A nanobody against archaeal ribosomal protein uL13

The target's only tryptophan sits in a loop, followed directly by an arginine and a lysine. That loop forms part of a site where positively charged side chains mix with hydrophobic ones on uL13, a protein of the archaeal large ribosomal subunit.

The target sequence was: MSGMNIDGDNMILGRMANEVAQYLLAGQNVTIVNAEKVIITGNKENIFKRFKHRTDLSDRANPTHGPFFPKTPARIVRRTIRGMLPWRKPSGRAAYRRLRVFEGVPETLDGTDFTKIENADGARLGTHKIMRVDELSRYLRGE

The starting binder was this nanobody (VHH): QVQLVESGGGLVQPGRSLRLSCAASGYISDGNTMAWYRQAPGKQRELVASIALLFITNYADSVKGRFTISRDNGKNTVYLQMNSLKPEDTAVYYCNVPSLGYWGQGTQVTVSS

Here is the predicted structure of the unmutated complex.
Amino acid sequence: MSGMNIDGDNMILGRMANEVAQYLLAGQNVTIVNAEKVIITGNKENIFKRFKHRTDLSDRANPTHGPFFPKTPARIVRRTIRGMLPWRKPSGRAAYRRLRVFEGVPETLDGTDFTKIENADGARLGTHKIMRVDELSRYLRGE
Amino acid sequence: QVQLVESGGGLVQPGRSLRLSCAASGYISDGNTMAWYRQAPGKQRELVASIALLFITNYADSVKGRFTISRDNGKNTVYLQMNSLKPEDTAVYYCNVPSLGYWGQGTQVTVSS
């Protein structure tokens, strides 16, 4: 069954996730490649600080609730999209099952035409601060 | 069920600021995206801003640089700081937690001379 094939390169994560969530809810299968090249707008120092603050502070009331965050580019992209889906409803869970996300372009998809989501394209940003998902992933994995 | 209550809307002149708040009646983990949407009369609802896991934010082009979304998990509250307001920002603003299906009732923002 055909679906949408999206090149994640230079796509703004939050915008892409919102658009992809709508496509999934409409019943489309969605494949995203180049997840590591997806970009995040905003201050990376604040993002890293919030992650480190959460992991460095013990939860005195519940110390066993350490952070559980996705750390690979594909998982970061998947979890962001999941956050836009109505998870309490079967329709949201079914939508999520229609999503595939890859780092790079898998060999099985060679020759596939990938498209950009116009609304999410980082080319629209001008001088905005950006960080690639692979950079965030390296930070989360301690690299 | 968790209720979302928006506040901070009102009538303001162009160029002024408003801060919208959305208080949740119960805990919402920071793994759940929280978002602001708006709907102007005769228009479809549009995403204004969202704050996702790791506090990753996104903004509509029309509000970028003027609006700031933030989240205080200790208070179960999400905020939208709206600066340099324009007449085209006039709308009902809704708070939403998509993964949990929660919507607020909305708060009216009117920007006019």
């Amino acid at each position: 069954m055909s679906g949408m094939n999206i090149d994640g390169d230079n796509m703004i994560l939050g915008r892409m996730a919102n658009e992809v969530a709508q496509y999934l809810l409409a019943g489309q299968n969605v494949t995203i490649v180049n997840a590591e090249k997806v970009i995040i707008t905003g201050n990376k120092e604040n993002i890293f600080k919030r992650f480190k603050h959460r992991t460095d502070l013990s939860d005195r009331a519940n110390p066993t609730h350490g952070p559980f965050f996705p750390k690979t580019p594909a998982r970061i992209v998947r979890r962001t999209i999941r956050g836009m889906l109505p998870w309490r409803k079967p329709s949201g869970r079914a939508a999520y099952r229609r999503l595939r996300v890859f780092e790079g372009v898998p060999e099985t998809l060679d020759g596939t035409d990938f498209t950009k989501i116009e609304n999410a394209d980082g080319a629209r940003l001008g001088t905005h601060k950006i960080m690639r998902v692979d950079e965030l992933s390296r930070y989360l994995r301690g690299e | 069920q968790v209720q979302l209550v928006e506040s901070g809307g009102g009538l303001v002149q162009p160029g002024r600021s408003l801060r919208l708040s959305c208080a949740a009646s119960g805990y919402i983990s920071d793994g759940n995206t929280m978002a602001w949407y708006r709907q102007a009369p005769g228009k479809q609802r549009e995403l204004v801003a969202s704050i996702a896991l790791l506090f990753i934010t996104n903004y509509a082009d029309s509000v970028k640089g003027r609006f700031t979304i933030s989240r205080d998990n200790g208070k179960n509250t999400v905020y939208l700081q709206m600066n340099s307001l324009k007449p085209e920002d006039t709308a009902v603003y809704y708070c939403n937690v998509p993964s949990l299906g929660y919507w607020g009732q909305g708060t009216q923002v009117t920007v006019s001379s």

Every structure and binding verdict here came from computation, not experiment. Residues are numbered sequentially along each chain, not by an antibody scheme.

In the starting model, the binder's CDR1 loop reached target Arg54, Gly83 and Met84, while CDR2 spread over a surface that included target Ile40, Phe69 and Arg79. CDR3 paired its backbone with that of target Trp87 and Arg88, and framework Asp61 formed salt bridges with target Arg15 and Arg124.

The first candidate was Pro98Arg, in CDR3. Relative to the starting design, its predicted affinity was lowered. Binder Pro98 had rested against target Met84, whereas the arginine variant could not be placed reliably. A compact ring that restrains the backbone may suit this spot better than a long, charged side chain. The starting design was retained.

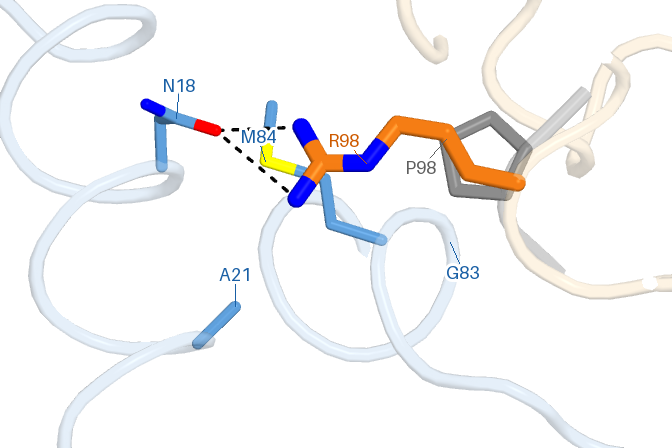
Pro98Arg is shown near target Asn18, Gly83 and Met84, with the old side chain gray, the new one orange and target residues blue. Throughout, dashed lines are the polar contacts of just the one model drawn; the discussion ignores those that don't recur across predictions.

The Ala52Phe variant, altered in CDR2, looked like a far better binder than the starting design in the prediction. The alanine had only grazed target Thr80, but the phenylalanine lay against both Arg79 and Thr80, suggesting that the ring filled unused space beside that helix. The pose also shifted. Binder Phe55 left target Arg50 for the hydrophobic Ile40, Ile47 and Leu136, while binder Leu53 lost target Arg79 and binder Leu54 lost target Phe69. This became the best design so far.

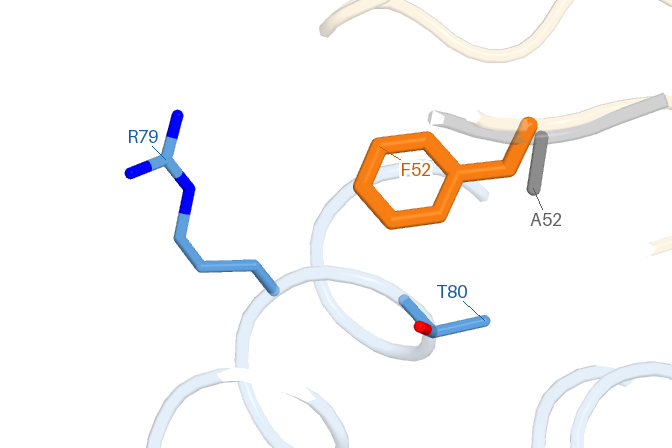
Ala52Phe is shown with target Arg79 and Thr80.

Taken on its own, Leu54Pro in CDR2 appeared to disfavor predicted binding strongly. Binder Leu54 had made a backbone hydrogen bond to target Arg50, and with proline no dependable pose emerged. Proline lacks an amide hydrogen and restricts backbone angles, so it may have disrupted that bond or the shape of the loop. Leucine stayed.

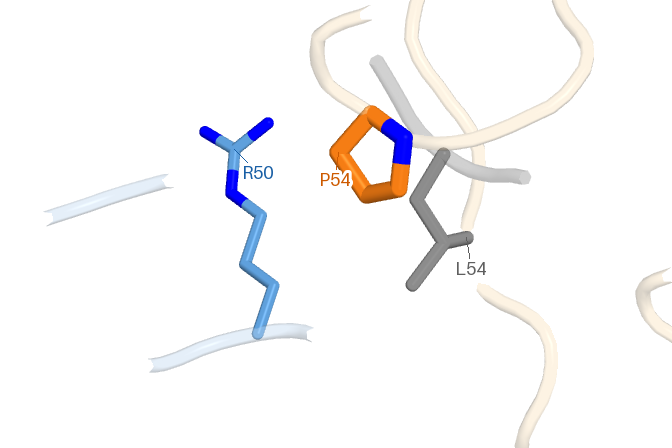
Leu54Pro is shown laid onto the earlier design's pose, beside target Arg50.

For this binder, Thr33His/Thr57Gln/Ser99Thr, with a substitution in each CDR, was predicted to hinder binding severely. Binder Thr33 had nestled against target Gly83 and Met84 and hydrogen-bonded to the Gly83 backbone. Binder Thr57 had only brushed target Gly14, Arg15 and Thr41, and binder Ser99 had paired with the backbone of target Trp87 and Arg88. The variant's placement was too uncertain to read new contacts. Crowding by the larger histidine or the branched threonine was plausible, but no single substitution could be blamed, and all were dropped.

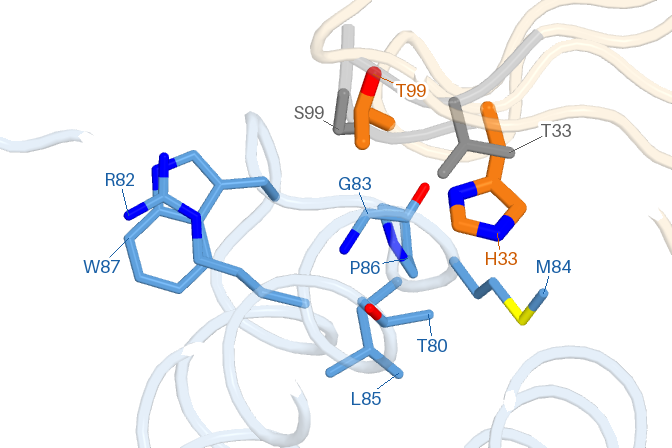
Ser99Thr and Thr33His are shown with target Gly83, Met84, Trp87 and their neighbors.

When Leu100Tyr was applied to CDR3, predicted binding stayed about flat. The tyrosine leaned on target Arg88 as the leucine had, so the aromatic ring apparently added little. The best design so far kept its leucine.

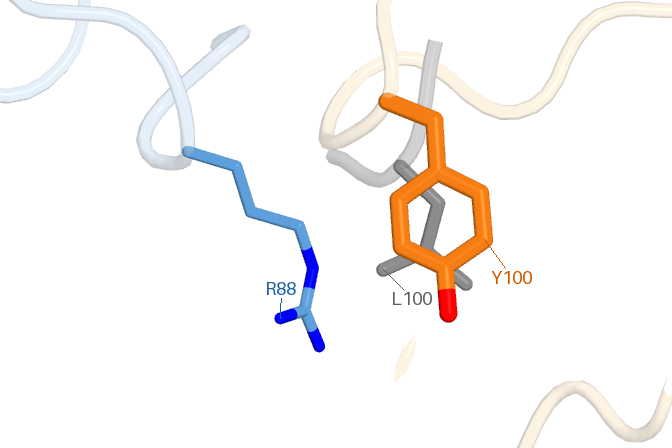
Leu100Tyr is shown beside target Arg88.

The next candidate was Leu100Gln. Relative to the best design so far, its computed affinity was neither clearly raised nor lowered. Glutamine kept the contact with target Arg88 and added a hydrogen bond to it. Such a bond may gain little when both partners could otherwise bond to water. The substitution was not carried forward.

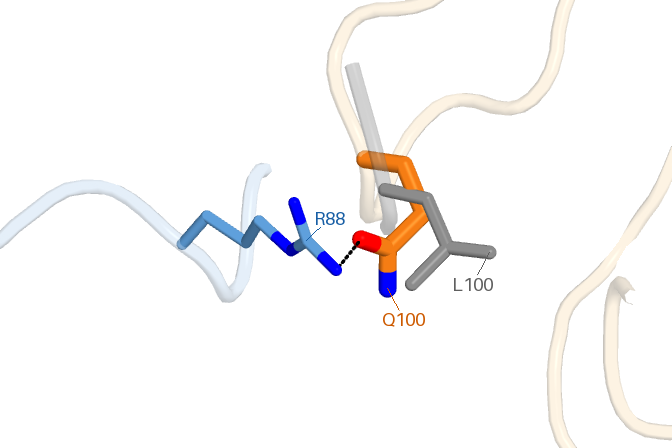
Leu100Gln is shown beside target Arg88.

The Asp30Gln/Phe55Val/Asn58Asp variant was modelled as a far worse binder than the best design so far. In CDR1, Asp30 had formed a salt bridge with target Arg54. In CDR2, Phe55 had sat among target Ile40, Ile47, Phe51 and Leu136, and Asn58 had lain against target Gly14 and Arg15. The variant gave no trustworthy pose. Glutamine removed the charge needed for the bridge, and valine offered much less hydrophobic surface, but their effects could not be separated from each other or from that of the new aspartate. None was kept.

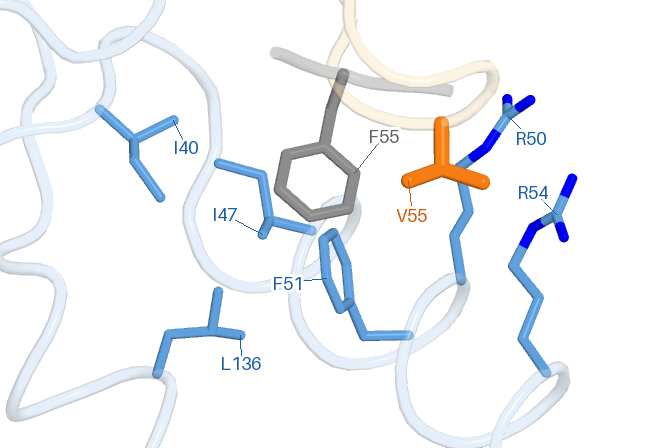
Phe55Val is shown among target Ile40, Ile47, Arg50, Phe51, Arg54 and Leu136.

Taken on its own, now in the design carrying Phe52, Pro98Arg appeared to disfavor computed binding strongly. The proline had still been touching target Met84, and again the arginine variant could not be positioned with confidence. The improved CDR2 evidently did not compensate, and proline remained.

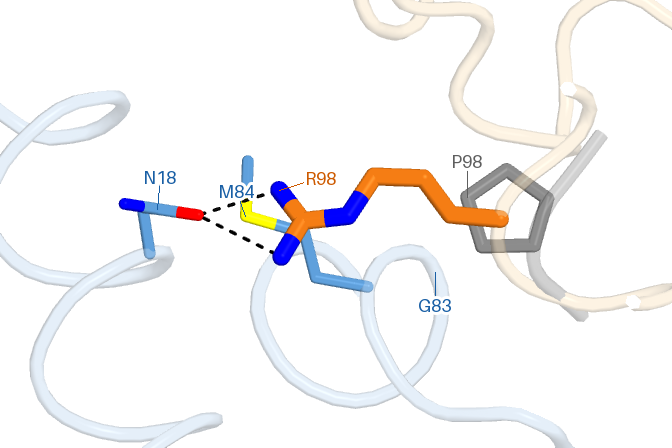
Pro98Arg is shown with target Asn18, Gly83 and Met84.

For this binder, Phe52Glu was expected to hinder binding. The glutamate touched target Met84 in place of Arg79 and Thr80, and several starting contacts returned as the pose shifted. Binder Leu53 regained target Arg79, binder Leu54 regained target Phe69, and binder Phe55 traded target Ile40 and Leu136 for Arg50. Binder Ile56 also lost target Leu13. Although arginine lay nearby, the acid made no salt bridge. Together with the alanine result, this suggested that position 52 benefited from hydrophobic bulk, and Phe52 stayed.

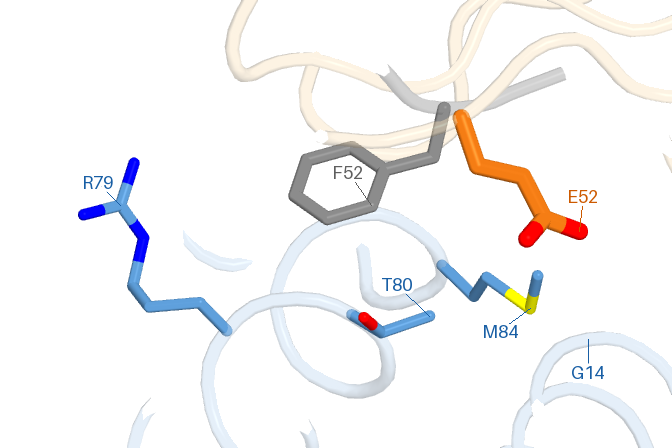
Phe52Glu is shown with target Gly14, Arg79, Thr80 and Met84.

When Tyr27Trp/Ile56Leu/Thr57Asn was applied, predicted binding went down sharply. In CDR1, Tyr27 had rested on target His65, whereas tryptophan only skimmed target Thr64. In CDR2, Ile56 had contacted target Leu13 and Ile40, and leucine kept only Ile40. Binder Asn57 found no lasting partner where threonine had made glancing contacts, and binder Phe55 exchanged target Ile40 for Arg50. Packing seemed to thin in several places, so the loss could not be assigned to one substitution. The set was discarded.

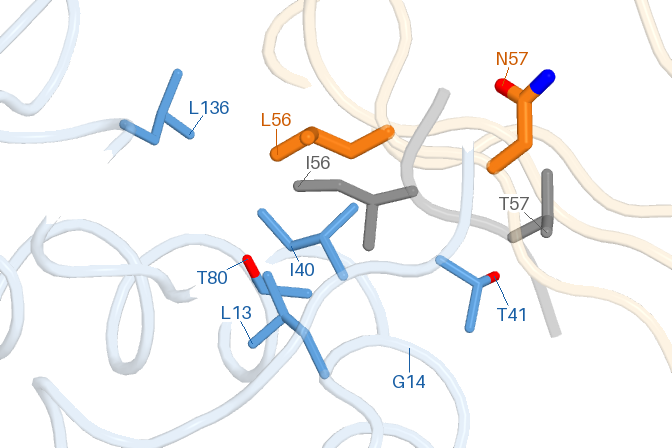
Ile56Leu and Thr57Asn are shown near target Leu13, Gly14, Ile40 and Thr41.

The next candidate was Asp30Glu/Asn32Asp/Ser99Ala, spanning CDR1 and CDR3. Relative to the best design so far, its predicted affinity was raised. Binder Glu30 preserved the salt bridge to target Arg54, and binder Asp32 formed a new one with target Arg88, where asparagine had made no consistent contact. Binder Ala99 kept the backbone pairing with target Trp87 and Arg88 and extended it to Leu85, while binder Gly101 gained a backbone hydrogen bond to target Lys89. Complementary charge and fuller backbone pairing could both have helped on this basic loop. All three substitutions were carried forward.

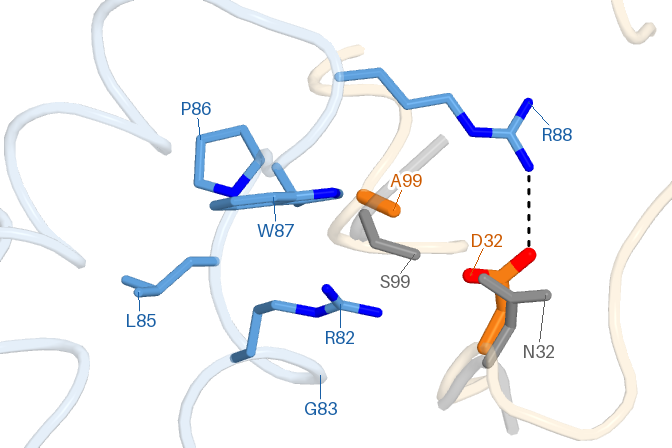
Ser99Ala and Asn32Asp are shown with target Leu85, Pro86, Trp87, Arg88 and their neighbors.

The Ala99Ser variant, which reversed one of those substitutions, looked like a worse binder than the best design so far in the calculation. Serine touched target Trp87 but lost the backbone bonds to Leu85, Trp87 and Arg88, and binder Gly101 lost its bond to target Lys89. This isolated a contribution from alanine in this design, perhaps through the way CDR3 settled against the target loop. Ala99 was retained.

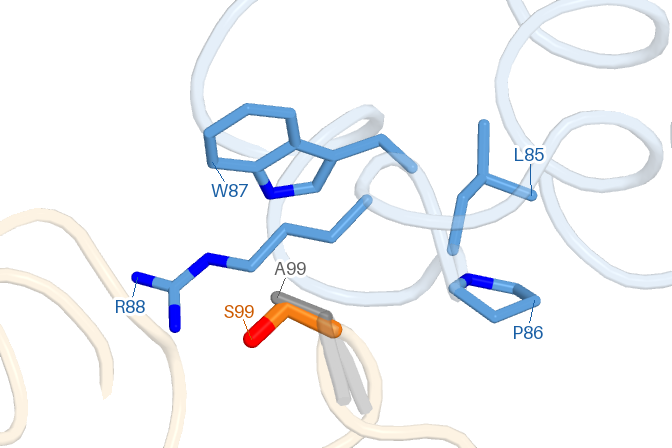
Ala99Ser is shown with target Leu85, Pro86, Trp87 and Arg88.

Taken on its own, Leu100Arg appeared to disfavor modelled binding. The arginine still lay against target Arg88, but brought a positive charge close to it. Target Arg88 lost its salt bridge with binder Asp32 and its backbone bond with binder Ala99, and the bond from binder Gly101 to target Lys89 also disappeared. Since neutral tyrosine and glutamine had been tolerated here earlier, charge repulsion was a likelier cause than size. Leu100 stayed.

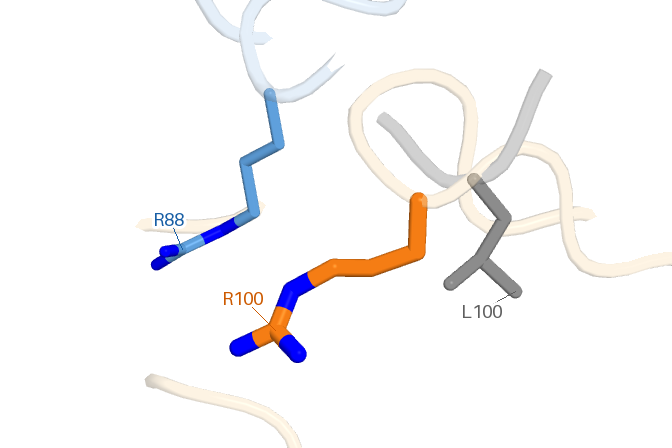
Leu100Arg is shown beside target Arg88.

For this binder, Ile56Leu was predicted to help binding. In this design the isoleucine had contacted target Leu13, whereas leucine, which branches farther from the backbone, reached target Ile40 and Ile47. Binder Phe52 picked up target Leu13 and Gly14 and yielded target Arg79 to binder Leu53, while binder Phe55 lost target Ile47 and Leu136. The gain probably reflected a better overall fit of the hydrophobic CDR2 side chains. The earlier loss with Tyr27Trp/Ile56Leu/Thr57Asn may therefore have come from the accompanying substitutions or the different background. This candidate became the best design so far.

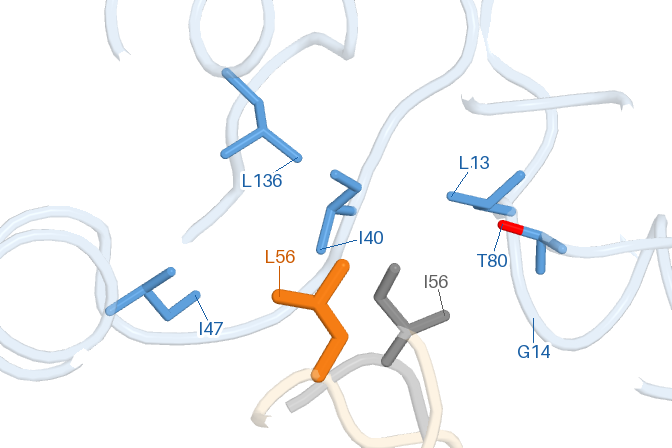
Ile56Leu is shown with target Leu13, Gly14, Ile40, Ile47, Thr80 and Leu136.

When Pro98Arg was applied to this updated design, computed binding fell steeply. As before, the proline had rested on target Met84, and the variant offered no reliable structure to explain the loss. Greater flexibility, extra bulk and positive charge were all possible causes. Pro98 was kept.

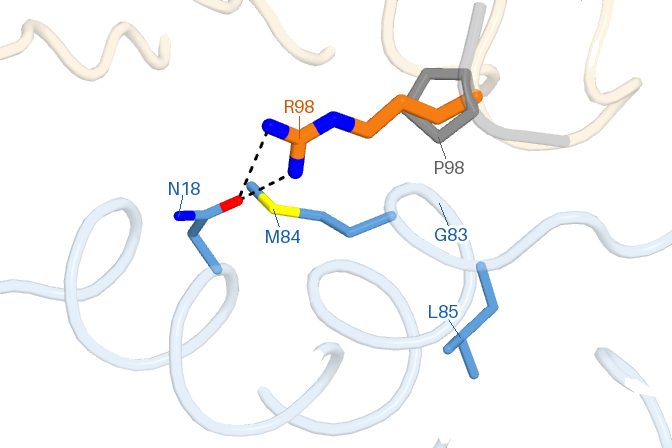
Pro98Arg is shown with target Asn18, Gly83, Met84 and Leu85.

The next candidate was Ala99Ser, now alongside Leu56. Relative to the best design so far, its predicted affinity was about unchanged. This time serine preserved the backbone bonds that alanine made with target Trp87 and Arg88. Alanine's advantage thus seemed to depend on context, appearing when serine failed to hold that pairing. Alanine stayed in place.

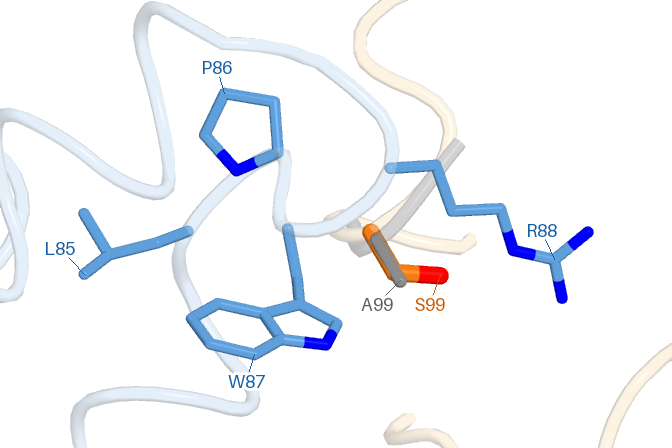
Ala99Ser is shown beside the target loop from Leu85 to Arg88.

The best design overall carried Asp30Glu/Asn32Asp/Ala52Phe/Ile56Leu/Ser99Ala. It was predicted to bind far better than the starting nanobody, and its interface was modelled with confidence.

Its sequence was: QVQLVESGGGLVQPGRSLRLSCAASGYISEGDTMAWYRQAPGKQRELVASIFLLFLTNYADSVKGRFTISRDNGKNTVYLQMNSLKPEDTAVYYCNVPALGYWGQGTQVTVSS

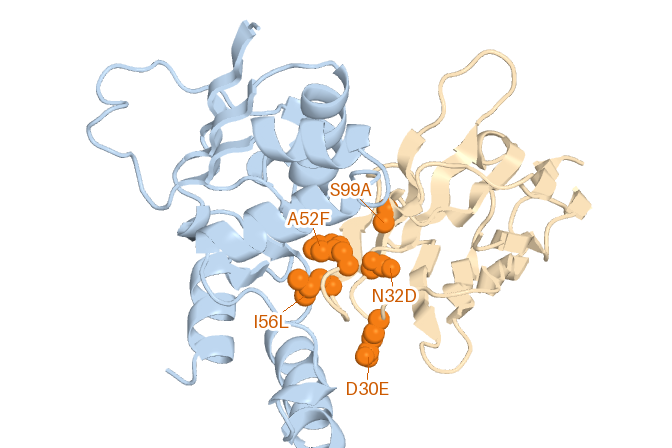
The whole final complex is shown with the target pale blue, the binder pale orange and the side chains that differ from the start as orange spheres.

Against this target, the predictions favored a hydrophobic CDR2. The clearest single gain came from an aromatic ring at binder position 52, which ended against target Leu13, Gly14 and Thr80. Leucine at position 56 suited target Ile40 and Ile47, while binder Leu53, Leu54 and Phe55 together covered target Phe51, Phe69 and nearby arginines. Around this patch, the favored design set acids against basic residues: binder Glu30 with target Arg54, binder Asp32 with target Arg88, and binder Asp61 with target Arg15 and Arg124. None of those acids was tested alone.

In CDR3, the predictions favored proline at position 98 against target Met84, and a small residue at 99 that preserved backbone pairing with target Trp87 and Arg88, with alanine more dependable than serine. Position 100 accepted each uncharged side chain tried. The predictions argued against arginine at binder positions 98 and 100, proline at 54, and a small or acidic side chain at 52.